The target is a tail fiber assembly protein from Pantoea.

Target sequence: MSEDKAGIVEGSGTEPVAAYESRYFVAVNERLYVDAMLIAFTQSDADSYAAQGLAELSQAEFESVGPDCQLIRGRVVKGPPLVPVLSEEASRAILSARIRDASKKIQMLTDAAELDMAQEGDSERLTAWKKYRVSLSQSDISAPLSDWLVSPD

Starting minibinder: MKKEELEKLYEEAEEIFEEMDEGEITIEEFREKANEVLDKLKKSVNPYVQYYMDNYFKESPDAENASDEQLVEAYKILIKNAFKFAEELMQ

Modelled complex:
């Protein structure tokens, strides 16, 4: 009876009349740059974020947040370009993951060459991936992230 | 990632949004496809953009209590912001 009639819910997934309206929160770091954007789906989430000291924004303000935005006296403003500062641990984790991905690409290209299944351009791709991996292994993790190489693909 | 590749990936995201809006996929299929787009973007960008994507949008601890409409809206905002950040930070 009730399941073949969507009479209680007008088109499931359209507009729940009694649903809690989402609320939008941001966190800022010690330099007042926005460094997290969170959406509260329930009153409990909203209360928790407020208790943590996160700032609530209107949806329009929240959607206007971009890179290098700061929250100054309750207003979202574009701040000076930030050179990202990652912890050494975070930088090493990213570097290790990228080296592993490069190694997988190199192995696949090498296997294809050994099996006479290489495609046009694979030799150049193999060289590019090898150079990339060497560059990653020689990277100075204390350097700004903008200096890090982007993968060949 | 080249700018053209970024635009093509965003078009893929927009198609996924339309499929969900038209009821052609379930919420579970939508989440899977949306997360695949985010993963592709993350693996194709420099570490600065990747850092922001890993840390900037955090789902609510109680996301399982969100309605399907809330989740779809949240994913749309997340993806649009991720691509906005990628485009701006690649300049």

All structures and binding outcomes here come from computation, not experiment.

Problem: What happens when the starting binder, our first template, receives p.Tyr52Phe, p.Glu69Asn and p.Phe85Lys?

Solution: The variant is computed to be unfavorable, so the template stays. Phe52 reaches target Pro67 and Asn69 makes no lasting contact. In helix 4, Lys85 keeps target Pro67 but loses Gly66, a loop surface that may prefer a flat ring to a charged chain.

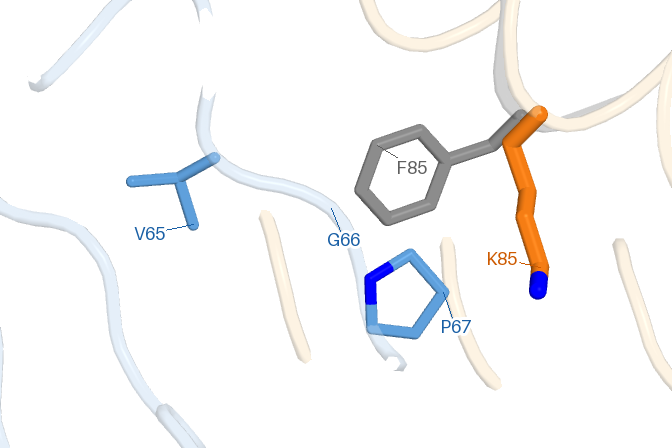
p.Phe85Lys beside target Val65, Gly66 and Pro67, with the old side chain gray, the new one orange and target residues blue. Throughout, dashed lines are the polar contacts of just the one model drawn; the text goes by what most predictions agree on, which may be fewer bonds.

Problem: How do the loop mutations p.Ser60Phe and p.Asp62Ala fare?

Solution: They are superior by the score and enter the template. Phe60 trades a hydrogen bond to target Asp45 for a light touch on Ile39. Ala62 removes a negative charge near that same aspartate, plausibly relieving repulsion, though the pair shares the credit.

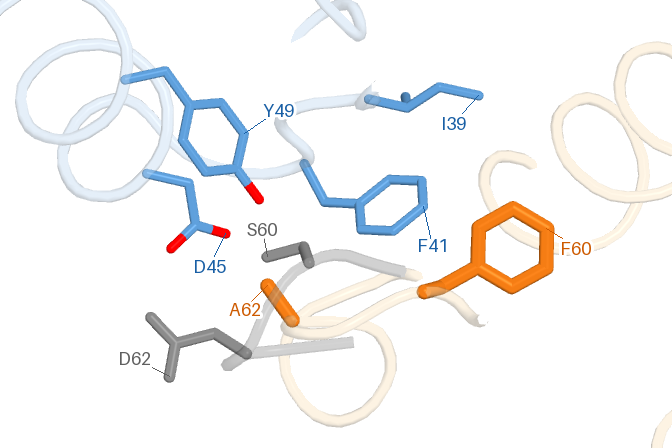
p.Ser60Phe and p.Asp62Ala with target Ile39, Phe41, Asp45 and Tyr49.

Problem: What follows from p.Tyr52Arg, p.Pro61Leu and p.Glu88Ala?

Solution: The trio is computed to be favorable and is carried forward. Arg52 and Leu61 only graze the target, and Ala88 keeps target Pro67 while losing a salt bridge to Lys78. The gain may be indirect: the binder resettles, and its Phe60 now lies against target Met37 and bonds backbone to backbone with Ile39, in a strand.

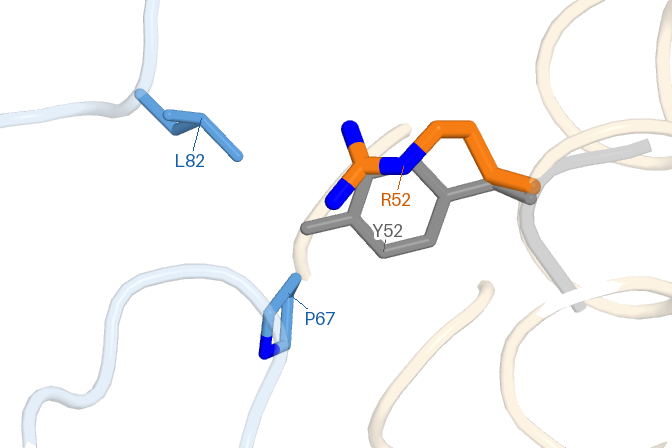
p.Tyr52Arg with target Pro67 and Leu82.

Problem: Do p.Tyr51Phe, p.Leu61Glu and p.Phe85Val help?

Solution: The variant is inferior by the score and is dropped. Phe51, in helix 3, keeps target Leu86 and Ala90, but Glu61 loses touch and the smaller Val85 hardly reaches target Pro67. Binder Phe57 and Phe60 also leave target Met37, suggesting poorer hydrophobic burial.

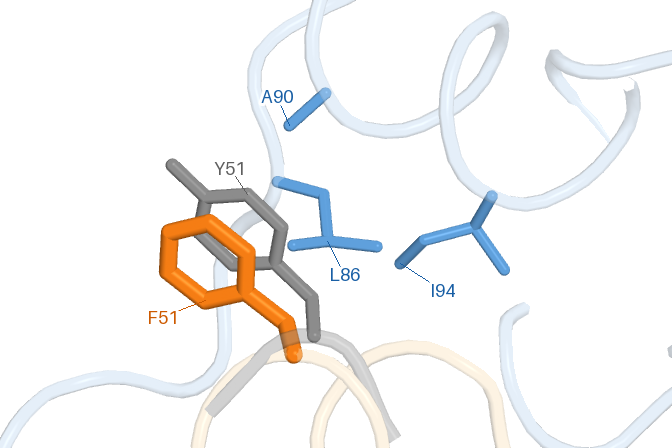
p.Tyr51Phe with target Leu86, Ala90 and Ile94.

Problem: What about p.Arg52Leu, p.Gln70Met and p.Ile77Leu?

Solution: These are computed to be strongly unfavorable. In helix 4, Gln70 hydrogen-bonds to target Ser22 and the backbones of Tyr20 and Phe41. Methionine lacks the amide and keeps only its contact with Phe41, a likely cost. Leu77 also loses target Phe62, and Leu52 disengages.

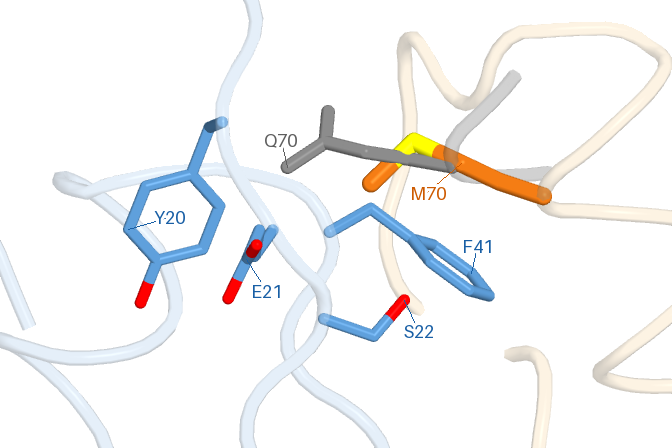
p.Gln70Met with target Tyr20, Glu21, Ser22 and Phe41.

Problem: How does the template take p.Leu61Val, p.Asn65Phe, p.Ala66Ser and p.Phe85Tyr?

Solution: The result is far inferior by the score. Phe65 gains a hold on target Phe41 while Ser66 loosens and Val61 lets go; Tyr85 adds target Gly66. The binder moves and its Phe60 loses the backbone bond to target Ile39, which may outweigh those gains.

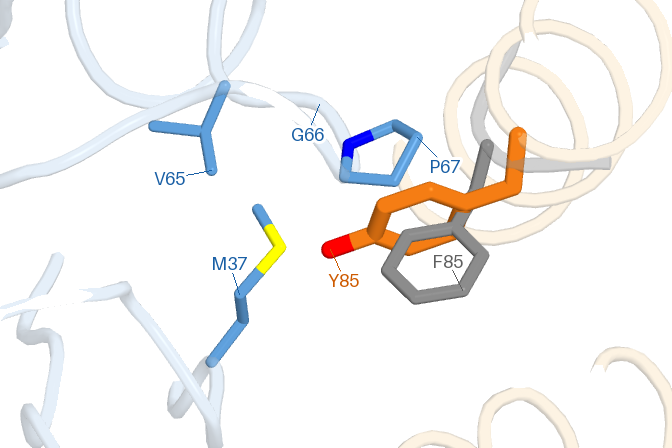
p.Phe85Tyr with target Met37, Val65, Gly66 and Pro67.

Problem: What does trimming two side chains with p.Glu59Ala and p.Lys84Asn do?

Solution: It is computed to be highly unfavorable. Ala59, in helix 3, still meets target Leu38, but Asn84, in helix 4, seems too short for lysine's hydrogen bond to the backbone of target Glu63. Binder Phe60 again loses its backbone bond.

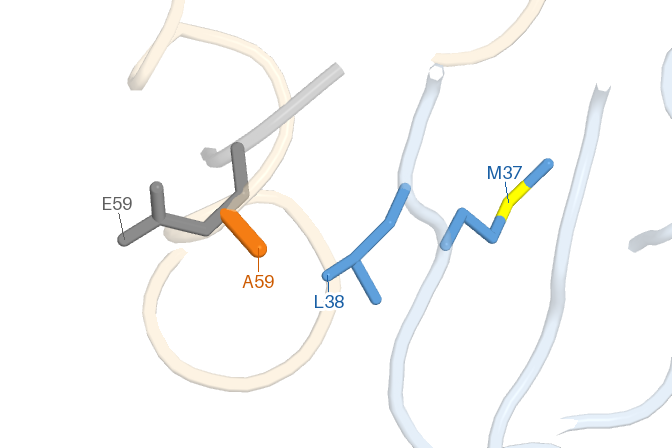
p.Glu59Ala with target Met37 and Leu38.

Problem: Where do p.Tyr51Ile, p.Arg52Leu and p.Tyr56Met, all in helix 3, lead?

Solution: The score is about level, and the template is retained. Ile51 loses target Leu86 and Ala90, while Leu52 finds Val83. Met56 gives up a hydrogen bond to target Gly66 but covers Val34 through Met37 and keeps the backbone bond to Met37. Gains and losses may cancel.

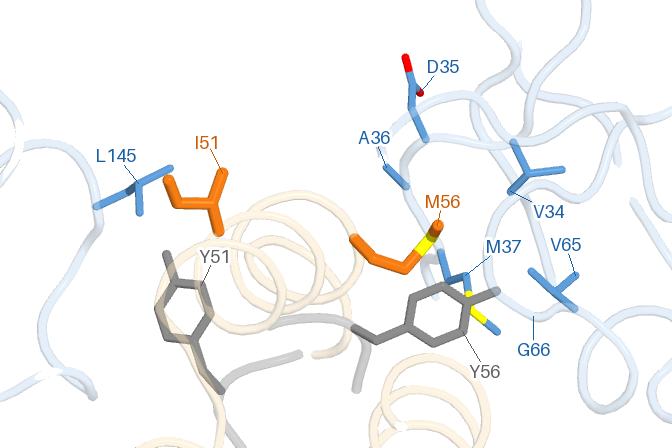
p.Tyr56Met and p.Tyr51Ile with target Val34 to Met37, Val65, Gly66 and Leu145.

Problem: And p.Tyr56Lys with p.Ile77Leu?

Solution: This pair is markedly inferior by the score. Lys56 keeps the backbone bond to target Met37 but no longer nestles against that residue, perhaps because charge suits the spot poorly. Leu77 again loses target Phe62, so either mutation could be responsible.

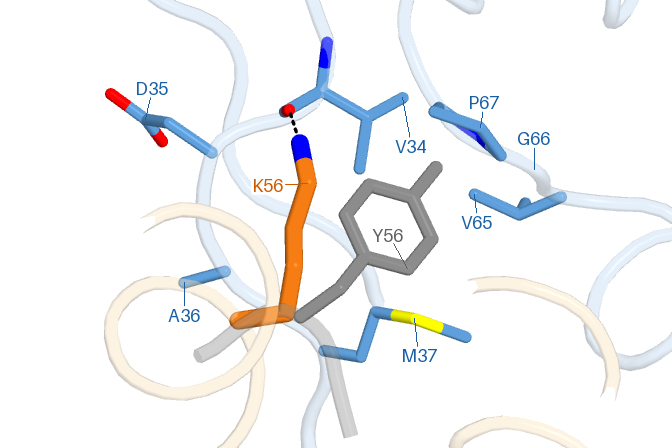
p.Tyr56Lys with target Val34 to Met37 and Val65 to Pro67.

Problem: What comes of p.Arg52Leu with p.Ala63Phe?

Solution: The variant is computed to be very unfavorable. Leu52, already seen in a neutral variant, meets target Pro84. In the loop, Ala63 fits against target Phe41 and Asp45, whereas Phe63 keeps only Phe41. Its bulk may displace the loop, since binder Phe60 loses its backbone bond to target Ile39.

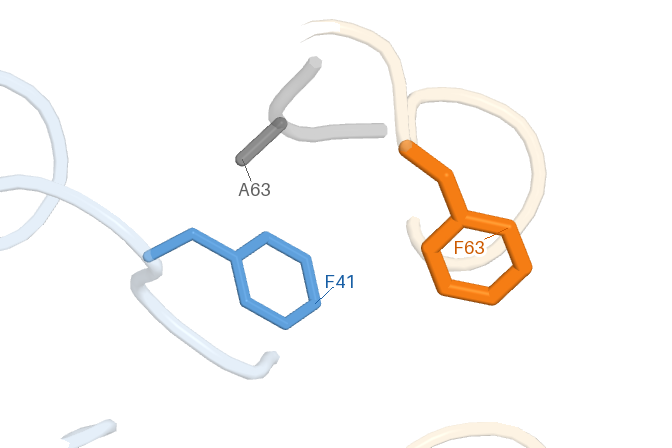
p.Ala63Phe with target Phe41.

Problem: How do p.Glu59Tyr and p.Phe60Ser compare with the template?

Solution: They are inferior by the score. Tyr59 loses target Leu38. Ser60 hydrogen-bonds to the backbone of target Met37, which probably cannot replace a ring buried against Met37, Ile39 and Phe62.

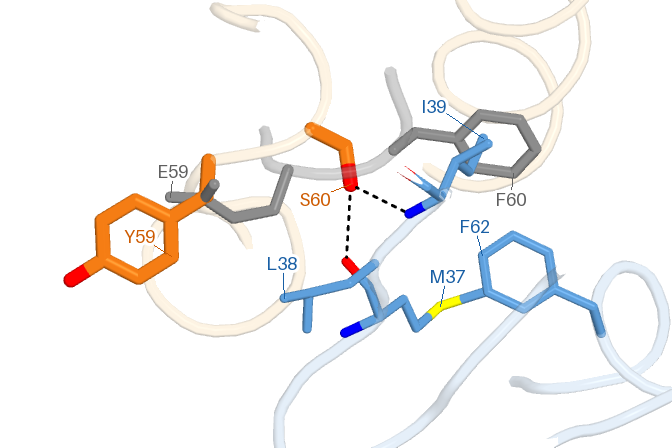
p.Phe60Ser and p.Glu59Tyr with target Met37, Leu38, Ile39 and Phe62.

Problem: What of exchanging rings through p.Phe57Trp, p.Phe60Tyr and p.Phe85His?

Solution: The exchange is computed to be strongly unfavorable. Trp57, in helix 3, loses target Met37. Tyr60 keeps its hydrophobic neighbors but not the backbone bond to target Ile39, while His85 covers target Gly66 and Pro67. Aromatic character alone seems insufficient.

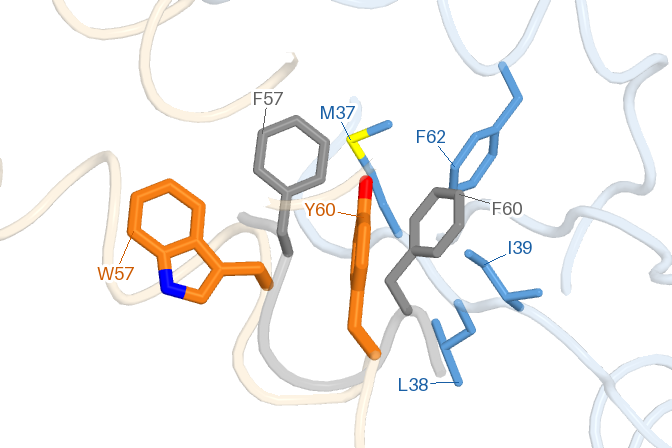
p.Phe60Tyr and p.Phe57Trp with target Met37, Leu38, Ile39 and Phe62.

Problem: What is the effect of p.Phe60Met, p.Glu73Asp and p.Ala74Pro?

Solution: The variant is far inferior by the score. Met60 preserves phenylalanine's contacts, but the shorter Asp73 loses a hydrogen bond to target Gln59. Pro74 still meets target Phe41 yet may distort helix 4, where Gln70 loses both bonds to the target backbone.

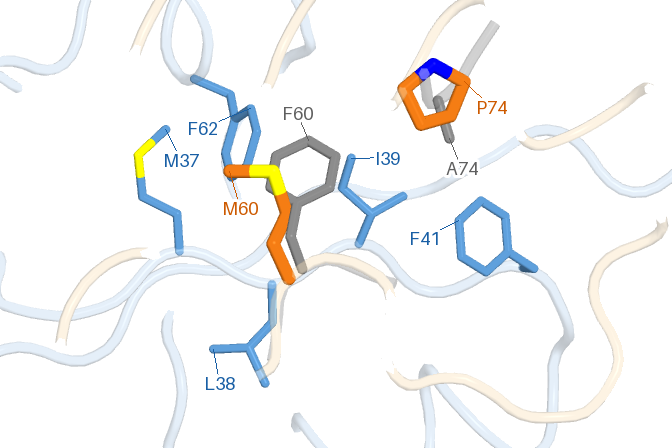
p.Phe60Met and p.Ala74Pro with target Met37, Leu38, Ile39, Phe41 and Phe62.

Problem: What results from p.Tyr48Phe, p.Phe57Tyr, p.Leu61Arg and p.Glu73Leu?

Solution: The set is computed to be highly unfavorable. Phe48, in helix 3, adds target Leu145 to Pro84. However, Tyr57 only brushes target Met37, Arg61 makes no lasting contact, and Leu73 cannot hydrogen-bond to target Gln59. Binder Phe60 also slips, so no single cause stands out.

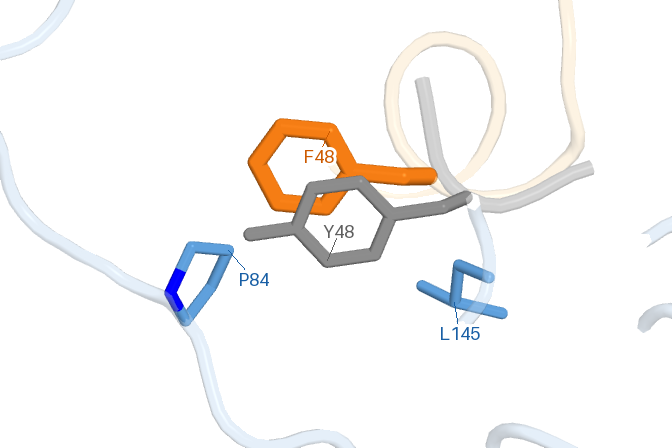
p.Tyr48Phe with target Pro84 and Leu145.

Problem: How do p.Glu22Arg, p.Asn46Asp, p.Asn65Gly and p.Glu73Lys perform?

Solution: They are superior by the score, and all four join the template. Loop residue Asp46 forms a salt bridge with target Arg98 where asparagine had no steady partner, a plausible but unisolated source of the gain. Lys73 keeps the bond to target Gln59 despite reversing the charge. Gly65 stays peripheral, and Arg22, in helix 1, has no steady target contact.

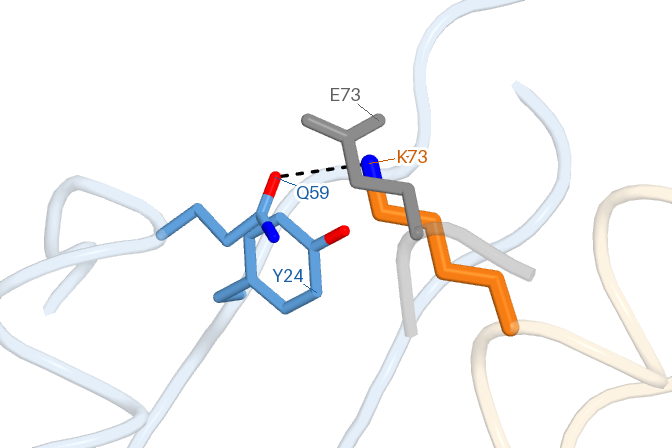
p.Glu73Lys with target Tyr24 and Gln59.

Problem: Do p.Glu59Asp and p.Asn81Gln matter?

Solution: They are computed to be roughly neutral and are not kept. Asp59 still meets target Leu38. In helix 4, the longer Gln81 keeps the hydrogen bond to the backbone of target Val65, loses that to Glu63 and reaches Met37, apparently an even trade.

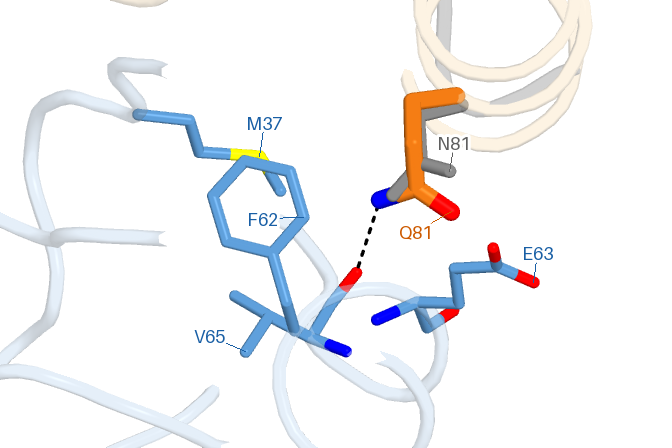
p.Asn81Gln with target Met37, Phe62, Glu63 and Val65.

Problem: What happens on enlarging two residues with p.Phe60Trp and p.Ala74Gln?

Solution: The variant is markedly inferior by the score. Trp60 loses its backbone bonds to target Met37 and Ile39, and Gln74 now reaches Ile39. Binder Tyr56 also loses its backbone bond to target Met37, suggesting that crowding pries the binder off the strand.

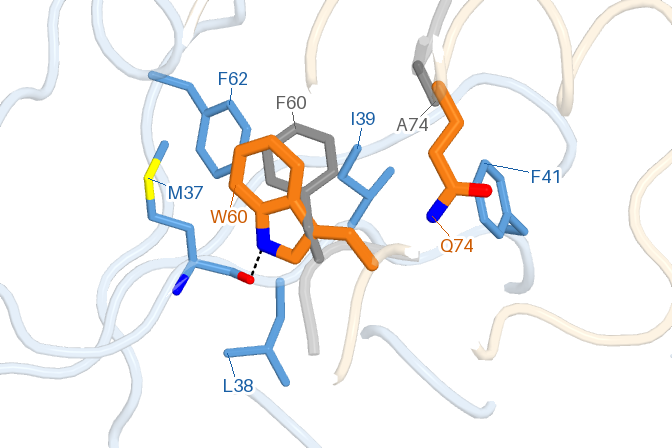
p.Phe60Trp and p.Ala74Gln with target Met37, Leu38, Ile39, Phe41 and Phe62.

Problem: What do p.Arg31Met, p.Tyr56Val and p.Asn81Gln change?

Solution: The score is essentially unchanged, and so is the template. Met31, in helix 2, makes no steady target contact, and Gln81 behaves as before. Val56 loses target Val34, Val65 and Gly66 but keeps its side-chain and backbone contacts with Met37, which may matter more than the ring.

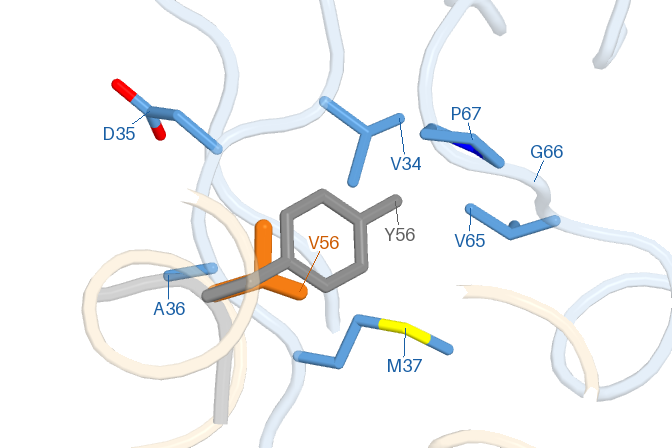
p.Tyr56Val with target Val34 to Met37 and Val65 to Pro67.

The best design carries p.Glu22Arg, p.Asn46Asp, p.Tyr52Arg, p.Ser60Phe, p.Pro61Leu, p.Asp62Ala, p.Asn65Gly, p.Glu73Lys and p.Glu88Ala. It is far superior to the start by the score, with a confidently predicted interface.

Final sequence: MKKEELEKLYEEAEEIFEEMDRGEITIEEFREKANEVLDKLKKSVDPYVQYRMDNYFKEFLAAEGASDEQLVKAYKILIKNAFKFAEALMQ

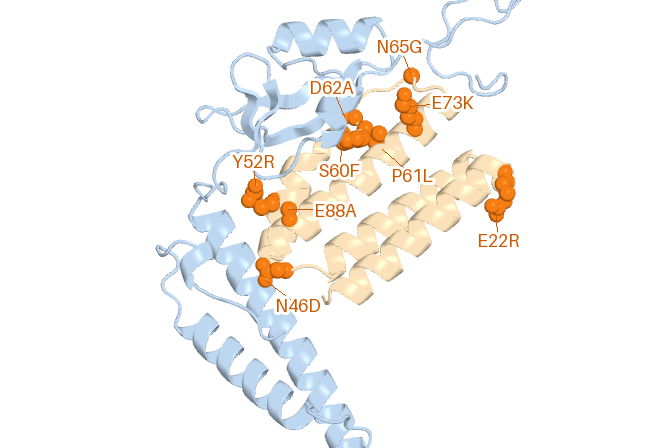
The final complex, with the target pale blue, the binder pale orange and side chains that differ from the start as orange spheres.

Because mutations came in groups, each position's preference is an inference. The predictions favor a binder that bonds backbone to backbone with the target strand at Met37 and Ile39 and covers its hydrophobic face. That means Phe60, Phe57 and an uncharged residue at binder position 56, where tyrosine, methionine and valine all appear acceptable.

In helix 4, they favor the amide of Gln70, a long polar side chain at 73 for target Gln59, Ile77 against target Tyr24 and Phe62, and hydrogen-bond donors at 81 and 84 for the target backbone around Glu63. Binder Phe85 covers target Pro67. At the other end of the site, binder Asp46 pairs with target Arg98, while Pro47, Tyr48 and Tyr51 surround target Ile94.

The predictions argue against negative charge at binder position 62, bulk or polarity replacing the alanines at 63, 66 and 74 beside target Phe41, and proline within helix 4. Above all, they disfavor changes that pull the binder's backbone away from the target strand.